Biochemist: The target is an ATP-cone domain-containing protein from Lahexavirus, with this sequence: MVEVVNKGFQEPFDINRIIESVQTAMENAGYQDLQDALQIALEVQSKVLDKDVVSTEVLLDLVMERLMDLGNVYILKSYLLKSLGVPG

The starting design is a 92-residue minibinder: MSFEEILEKIRDVVEENEKNVDKHAEEVEKEGLDADEYLNRFFQEGMKEIRKVREKEKLSFKEYMQAMIFYFEAYEEFREKLKKRLEERKKQ

How does it sit on the target?

Structural biologist: It uses its second and third helices. Binder F43, M47, F61, M65, M68, I69 and F72 cover a hydrophobic surface that includes the target's M64, M68, V73, L76, L80 and L84. Both chains have an M68. Binder R51 forms salt bridges with target D61 and E65, and binder E76 with target K77. Nothing here is measured; the structures and all effects on binding are a model's predictions.

Biochemist: Binder I69 lies against target L80, L81 and L84. What does I69L do?

Structural biologist: It gives a predicted gain, and this mutant becomes the parent, the design that further changes build on. Leucine keeps a steady contact only with target L81, so the contacts don't explain the improvement. Its greater preference for helices may contribute.

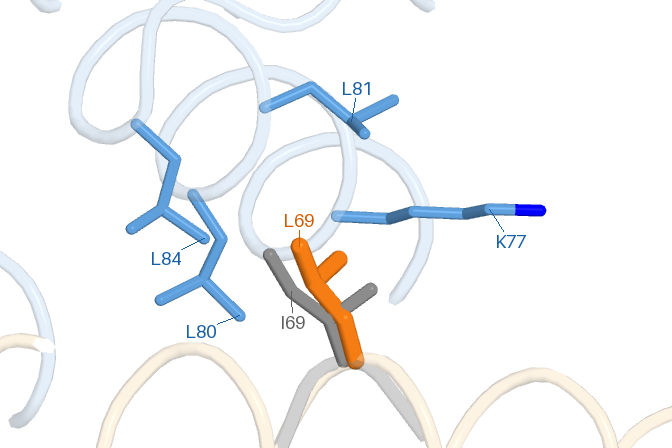
I69L beside target K77, L80, L81 and L84, with the old side chain gray, the new one orange and target residues blue. These views use one predicted model apiece and draw its polar contacts as dashes; the text goes by what most predictions agree on, which may be fewer bonds.

Biochemist: And Y64L? That tyrosine just grazes target D61 and M64.

Structural biologist: It is expected to hurt, so Y64 stays. Leucine makes no lasting contact. Binder R54 switches its salt bridge from target D61 to E57, while binder E76 trades its bridge to target K77 for a hydrogen bond to target Y74. The tyrosine may help position the helices.

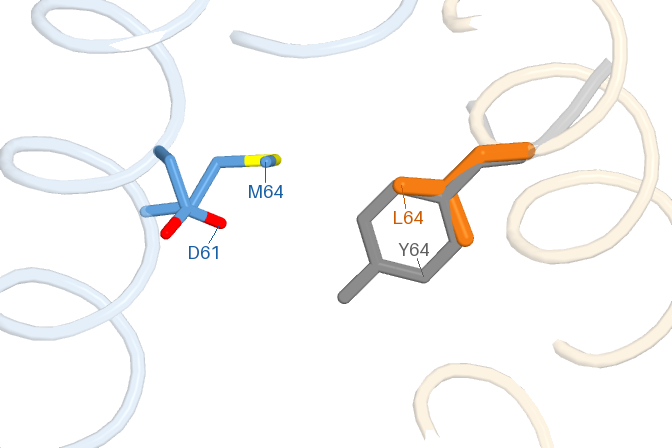
Y64L with target D61 and M64.

Biochemist: What about Q66W, where the glutamine rests on target L84?

Structural biologist: That is a predicted gain, and it is carried forward. Tryptophan retains target L84 and also reaches V86 in a target loop, probably covering hydrophobic surface that the smaller, polar glutamine leaves exposed.

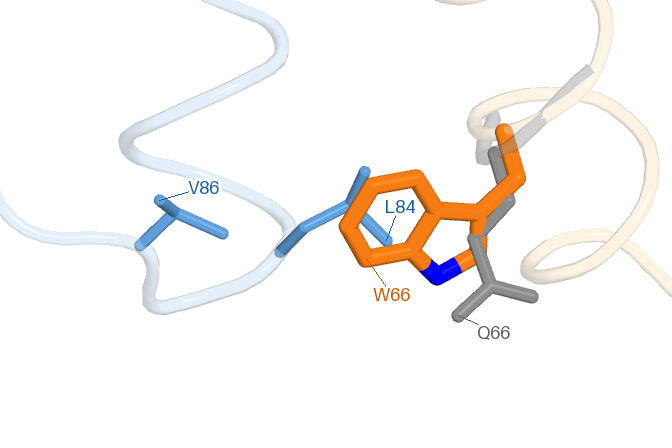
Q66W with target L84 and V86.

Biochemist: E16K reverses a charge on the binder's first helix, with no steady contact to the target. Does it matter?

Structural biologist: The prediction is essentially unchanged, and the parent keeps E16. Lysine doesn't engage the target either, which is presumably why.

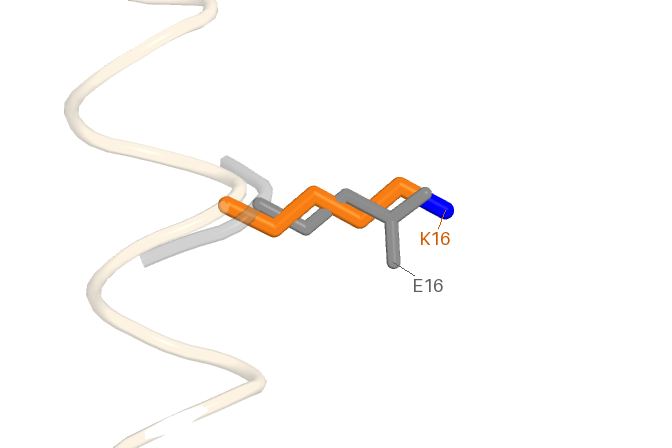
E16K, with no target residue close enough to draw.

Biochemist: Binder E73, on the third helix, forms a salt bridge with target K77. How does E73Q fare?

Structural biologist: Neither a gain nor a loss is predicted, so the parent stands. Glutamine lets go of the lysine, suggesting that this bridge contributes little.

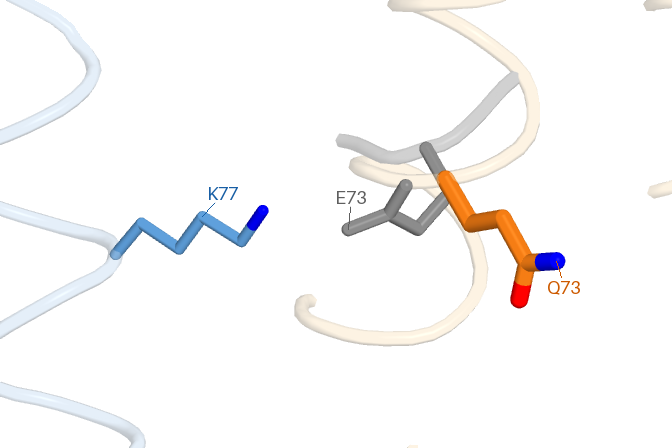
E73Q with target K77.

Biochemist: On the binder's second helix, N40 brushes target L70 and V73. What happens with N40W?

Structural biologist: The mutant shows a predicted loss and is set aside. Tryptophan meets target M68, G71 and V73, but binder Q44 loses its hydrogen bond to the backbone of target M68, and binder R51 and F61 both lose target D61. The bulky ring may nudge the binder out of its seat.

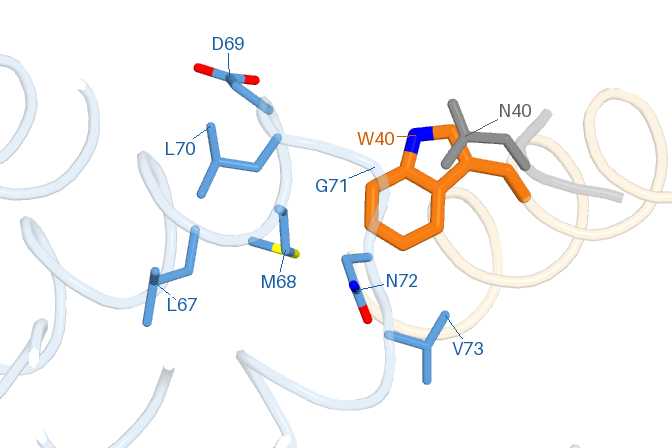
N40W with the target stretch from L67 to V73.

Biochemist: Back at binder E73 and its bridge to target K77, what about E73N?

Structural biologist: Predicted binding stays about level, and E73 remains. The shorter asparagine only skims target K77, again implying that the charge is dispensable.

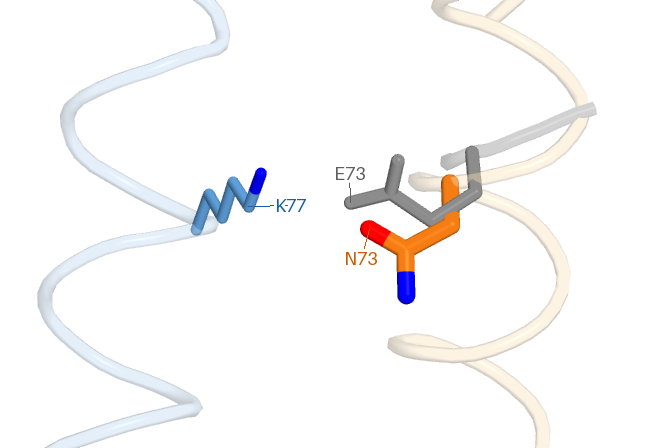
E73N with target K77.

Biochemist: F72L replaces a third-helix ring that contacts target V73, Y74 and K77. What is expected?

Structural biologist: It is expected to help, and becomes the parent. Leucine touches target V73, L76 and K77. Elsewhere, binder Y64 settles against target M64, binder Y75 against target V73, and binder E76 against target K77. A smaller side chain may let the whole helix sit closer.

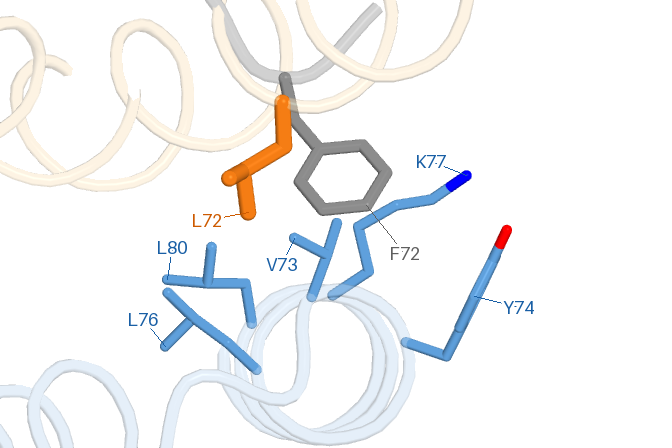
F72L with target V73, Y74, L76, K77 and L80.

Biochemist: And F43L, on the second helix? That ring sits against target M68, V73 and L76.

Structural biologist: A large loss is predicted, so F43 stays. Leucine holds only target M68. Binder M47 picks up target L76, but binder F61 and M68 lose target M64, and binder E76 loses target Y74. The ring apparently spans a patch that leucine cannot, and supports the surrounding packing.

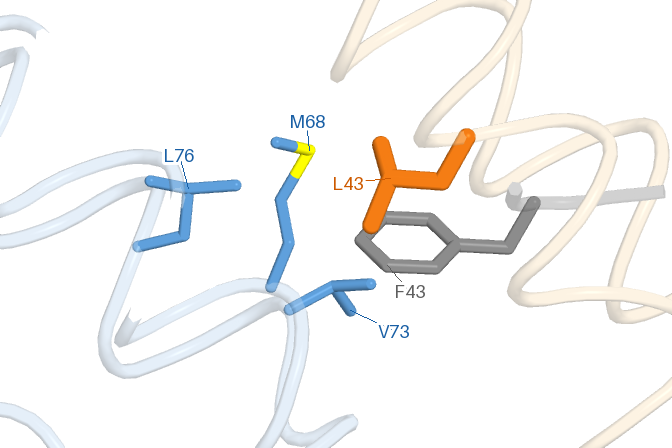
F43L with target M68, V73 and L76.

Biochemist: Binder M65 reaches from the third helix to target M64, L80 and L84. What does M65I do?

Structural biologist: It is expected to hurt badly and is dropped. Isoleucine keeps target L80 and L84 but misses M64. Binder R54 and F61 lose target D61, although binder Y64 gains a hydrogen bond to it, and the two chains' M68 residues separate. Methionine's long, flexible chain probably fits where a shorter, branched one cannot.

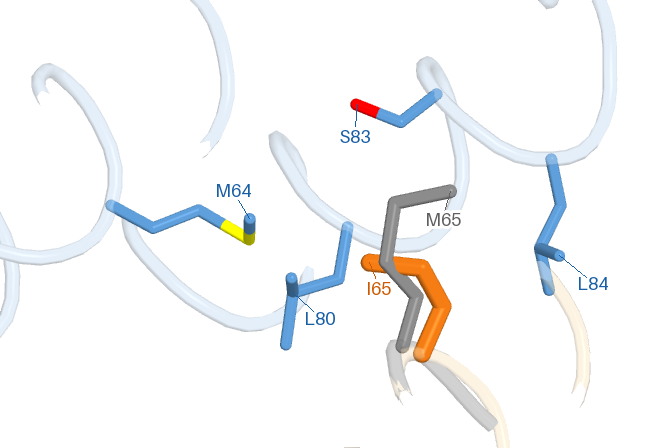
M65I with target M64, L80, S83 and L84.

Biochemist: A turn away, binder F61 touches target E57, L60, D61 and M64. How about F61L?

Structural biologist: There is no appreciable predicted difference, and the parent keeps F61. Leucine retains only target E57 and L60, and binder E76 loses packing against target Y74 and K77. The contacts don't explain that tolerance, though a smaller hydrophobic group may suffice here.

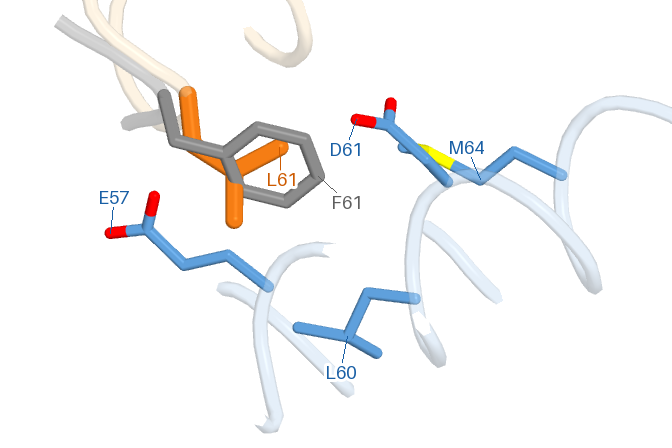
F61L with target E57, L60, D61 and M64.

Biochemist: In the current parent, E73 simply leans on target K77. What does E73D give?

Structural biologist: The prediction hardly moves, so it isn't adopted. Aspartate forms a salt bridge with target K77, but making a bridge from this position seems to matter as little as breaking one, perhaps because water competes for the charges.

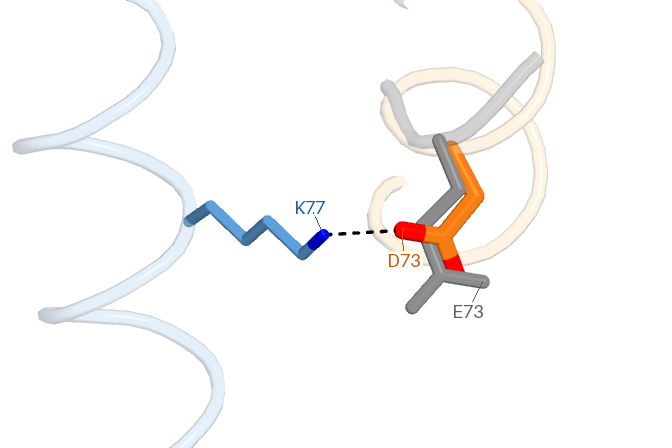
E73D with target K77.

Biochemist: What of E27R, at a first-helix glutamate with no regular partner on the target?

Structural biologist: It is predicted to be neutral, leaving the parent as it is. Arginine finds no partner either and is probably too distant to matter.

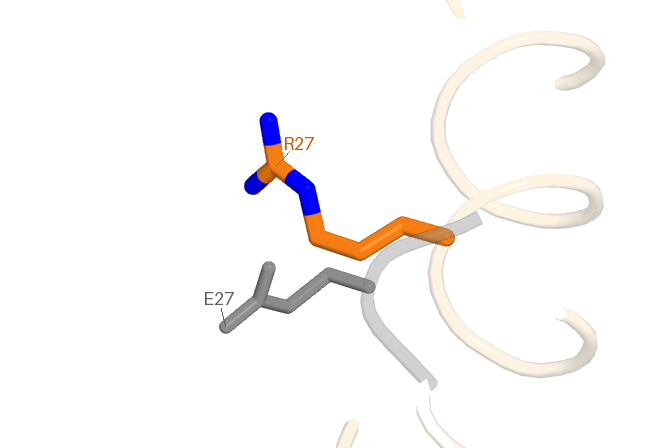
E27R, with no target residue near enough to show.

Biochemist: Binder E76 touches target V73, Y74 and K77, and pairs with that lysine's charge. What follows from E76Y?

Structural biologist: A predicted loss, so glutamate stays. Tyrosine contacts only target Y74, and the salt bridge is gone. Unlike binder position 73, this third-helix site seems to benefit from an acid, though the lost packing could also count.

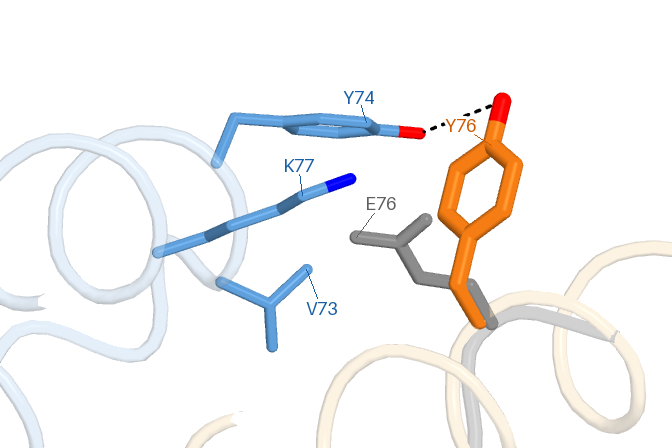
E76Y with target V73, Y74 and K77.

Biochemist: On the second helix, binder R51 bridges to target D61 and E65. How does R51K compare?

Structural biologist: It is expected to help, and joins the parent. Lysine keeps the bridge to target E65, gives up D61 and lies against target M68, while binder F43 gains target G71. The slimmer side chain may combine charge pairing with a better hydrophobic fit.

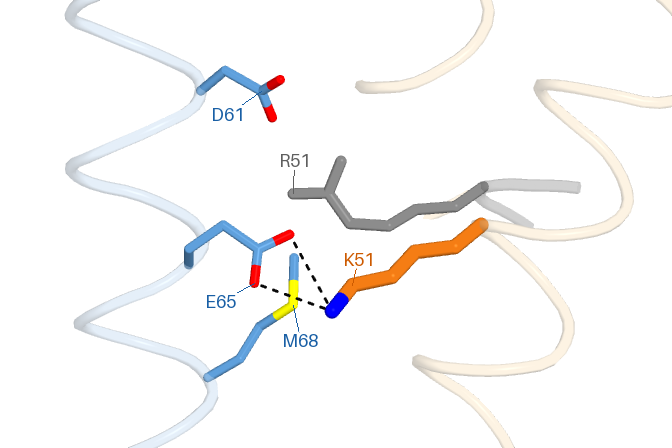
R51K with target D61, E65 and M68.

Biochemist: Binder F43 now touches target M68, G71, V73 and L76. What about F43H?

Structural biologist: That brings a predicted loss and isn't kept. Histidine holds only target V73, and binder M68 loses target L76. Taken with the leucine mutant, this suggests that the site needs both size and hydrophobicity.

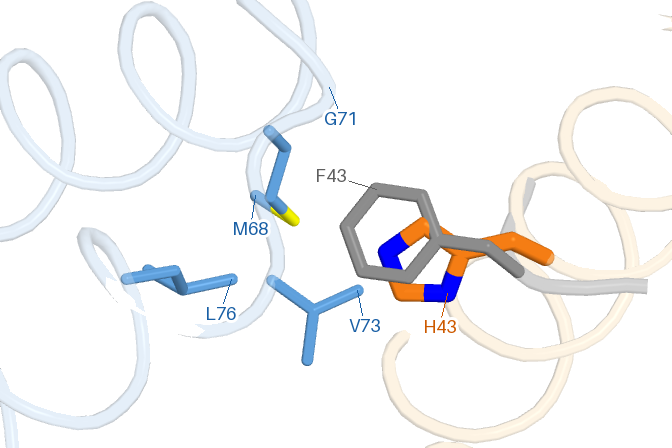
F43H with target M68, G71, V73 and L76.

Biochemist: The binder's own M68 sits among target M64, M68, L76 and L80. What does M68K do?

Structural biologist: The change is expected to hurt, so methionine remains. Lysine retains target M64 and L80. Binder Y64 gains a hydrogen bond to target D61, but binder F43, K51 and R54 lose target G71, M68 and D61, respectively. Placing a charge in such oily surroundings is probably costly.

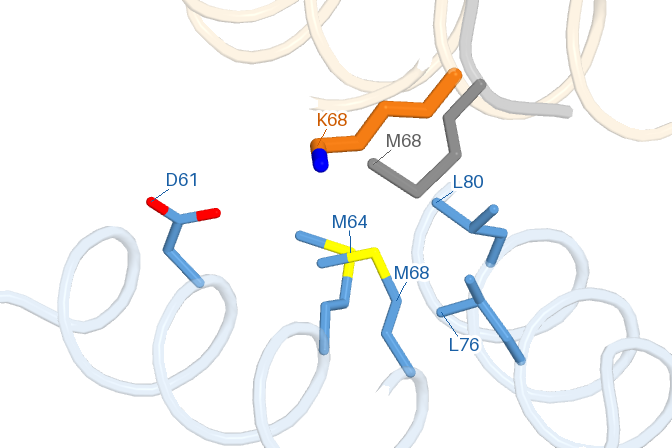
Binder M68K with target D61, M64, M68, L76 and L80.

Biochemist: And K51D, where the lysine pairs with target E65 and rests against target M68?

Structural biologist: A loss is predicted, and the parent keeps K51. Aspartate has no stable contact, and binder E76 loses its packing against target K77. A short acid probably lacks the reach and is repelled by the target's nearby acids.

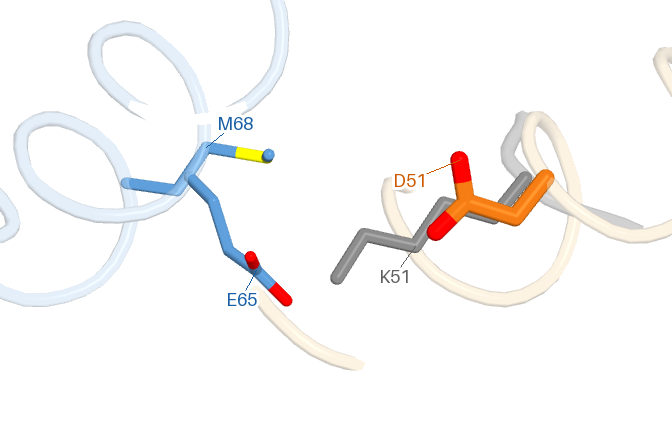
K51D with target E65 and M68.

Biochemist: Binder R54, also on the second helix, forms a salt bridge with target D61. What happens with R54H?

Structural biologist: It is expected to hurt, so R54 stays. Histidine fails to engage the target. Binder K51 and Y64 take up target D61 and binder M65 reaches target S83, but binder F43, K51 and M68 lose target G71, M68 and L76, respectively. Shorter and mostly uncharged, histidine likely leaves its neighbours to rearrange at the expense of packing.

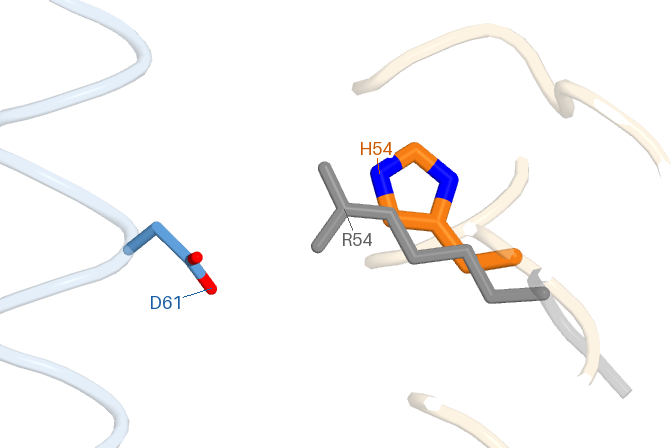
R54H with target D61.

Biochemist: Which design comes out best overall?

Structural biologist: The one carrying R51K/Q66W/I69L/F72L, with a large predicted gain over the start and a confidently modelled interface. Its sequence is: MSFEEILEKIRDVVEENEKNVDKHAEEVEKEGLDADEYLNRFFQEGMKEIKKVREKEKLSFKEYMWAMLFYLEAYEEFREKLKKRLEERKKQ

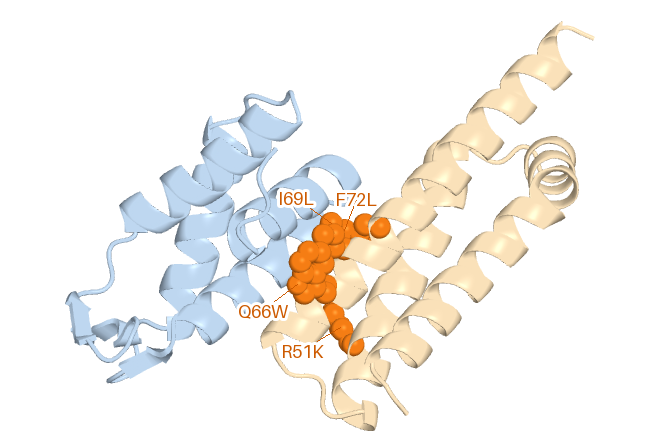
The final complex, with the target pale blue, the binder pale orange and the side chains changed by R51K/Q66W/I69L/F72L as orange spheres.

Biochemist: So what does this target want from a binder?

Structural biologist: The predictions favor a closely fitted hydrophobic face over the target's M64, M68, V73, L76 and L80. On the binder, that means a large nonpolar ring at 43, flexible methionines at 65 and 68, and leucines at 69 and 72. They also favor keeping binder Y64, and a tryptophan at 66 to cover target L84 and V86.

Around that face, they favor complementary charges: binder K51 and R54 opposite target E65 and D61, and binder E76 opposite target K77. Binder position 61 accepts phenylalanine or leucine, while 16, 27 and 73 appear indifferent to the changes tried.

In the binder, the predictions argue against tryptophan's bulk at 40, a smaller or polar residue at 43, branching near the backbone at 65, a positive charge at 68, and giving up the matching charges at 51, 54 or 76.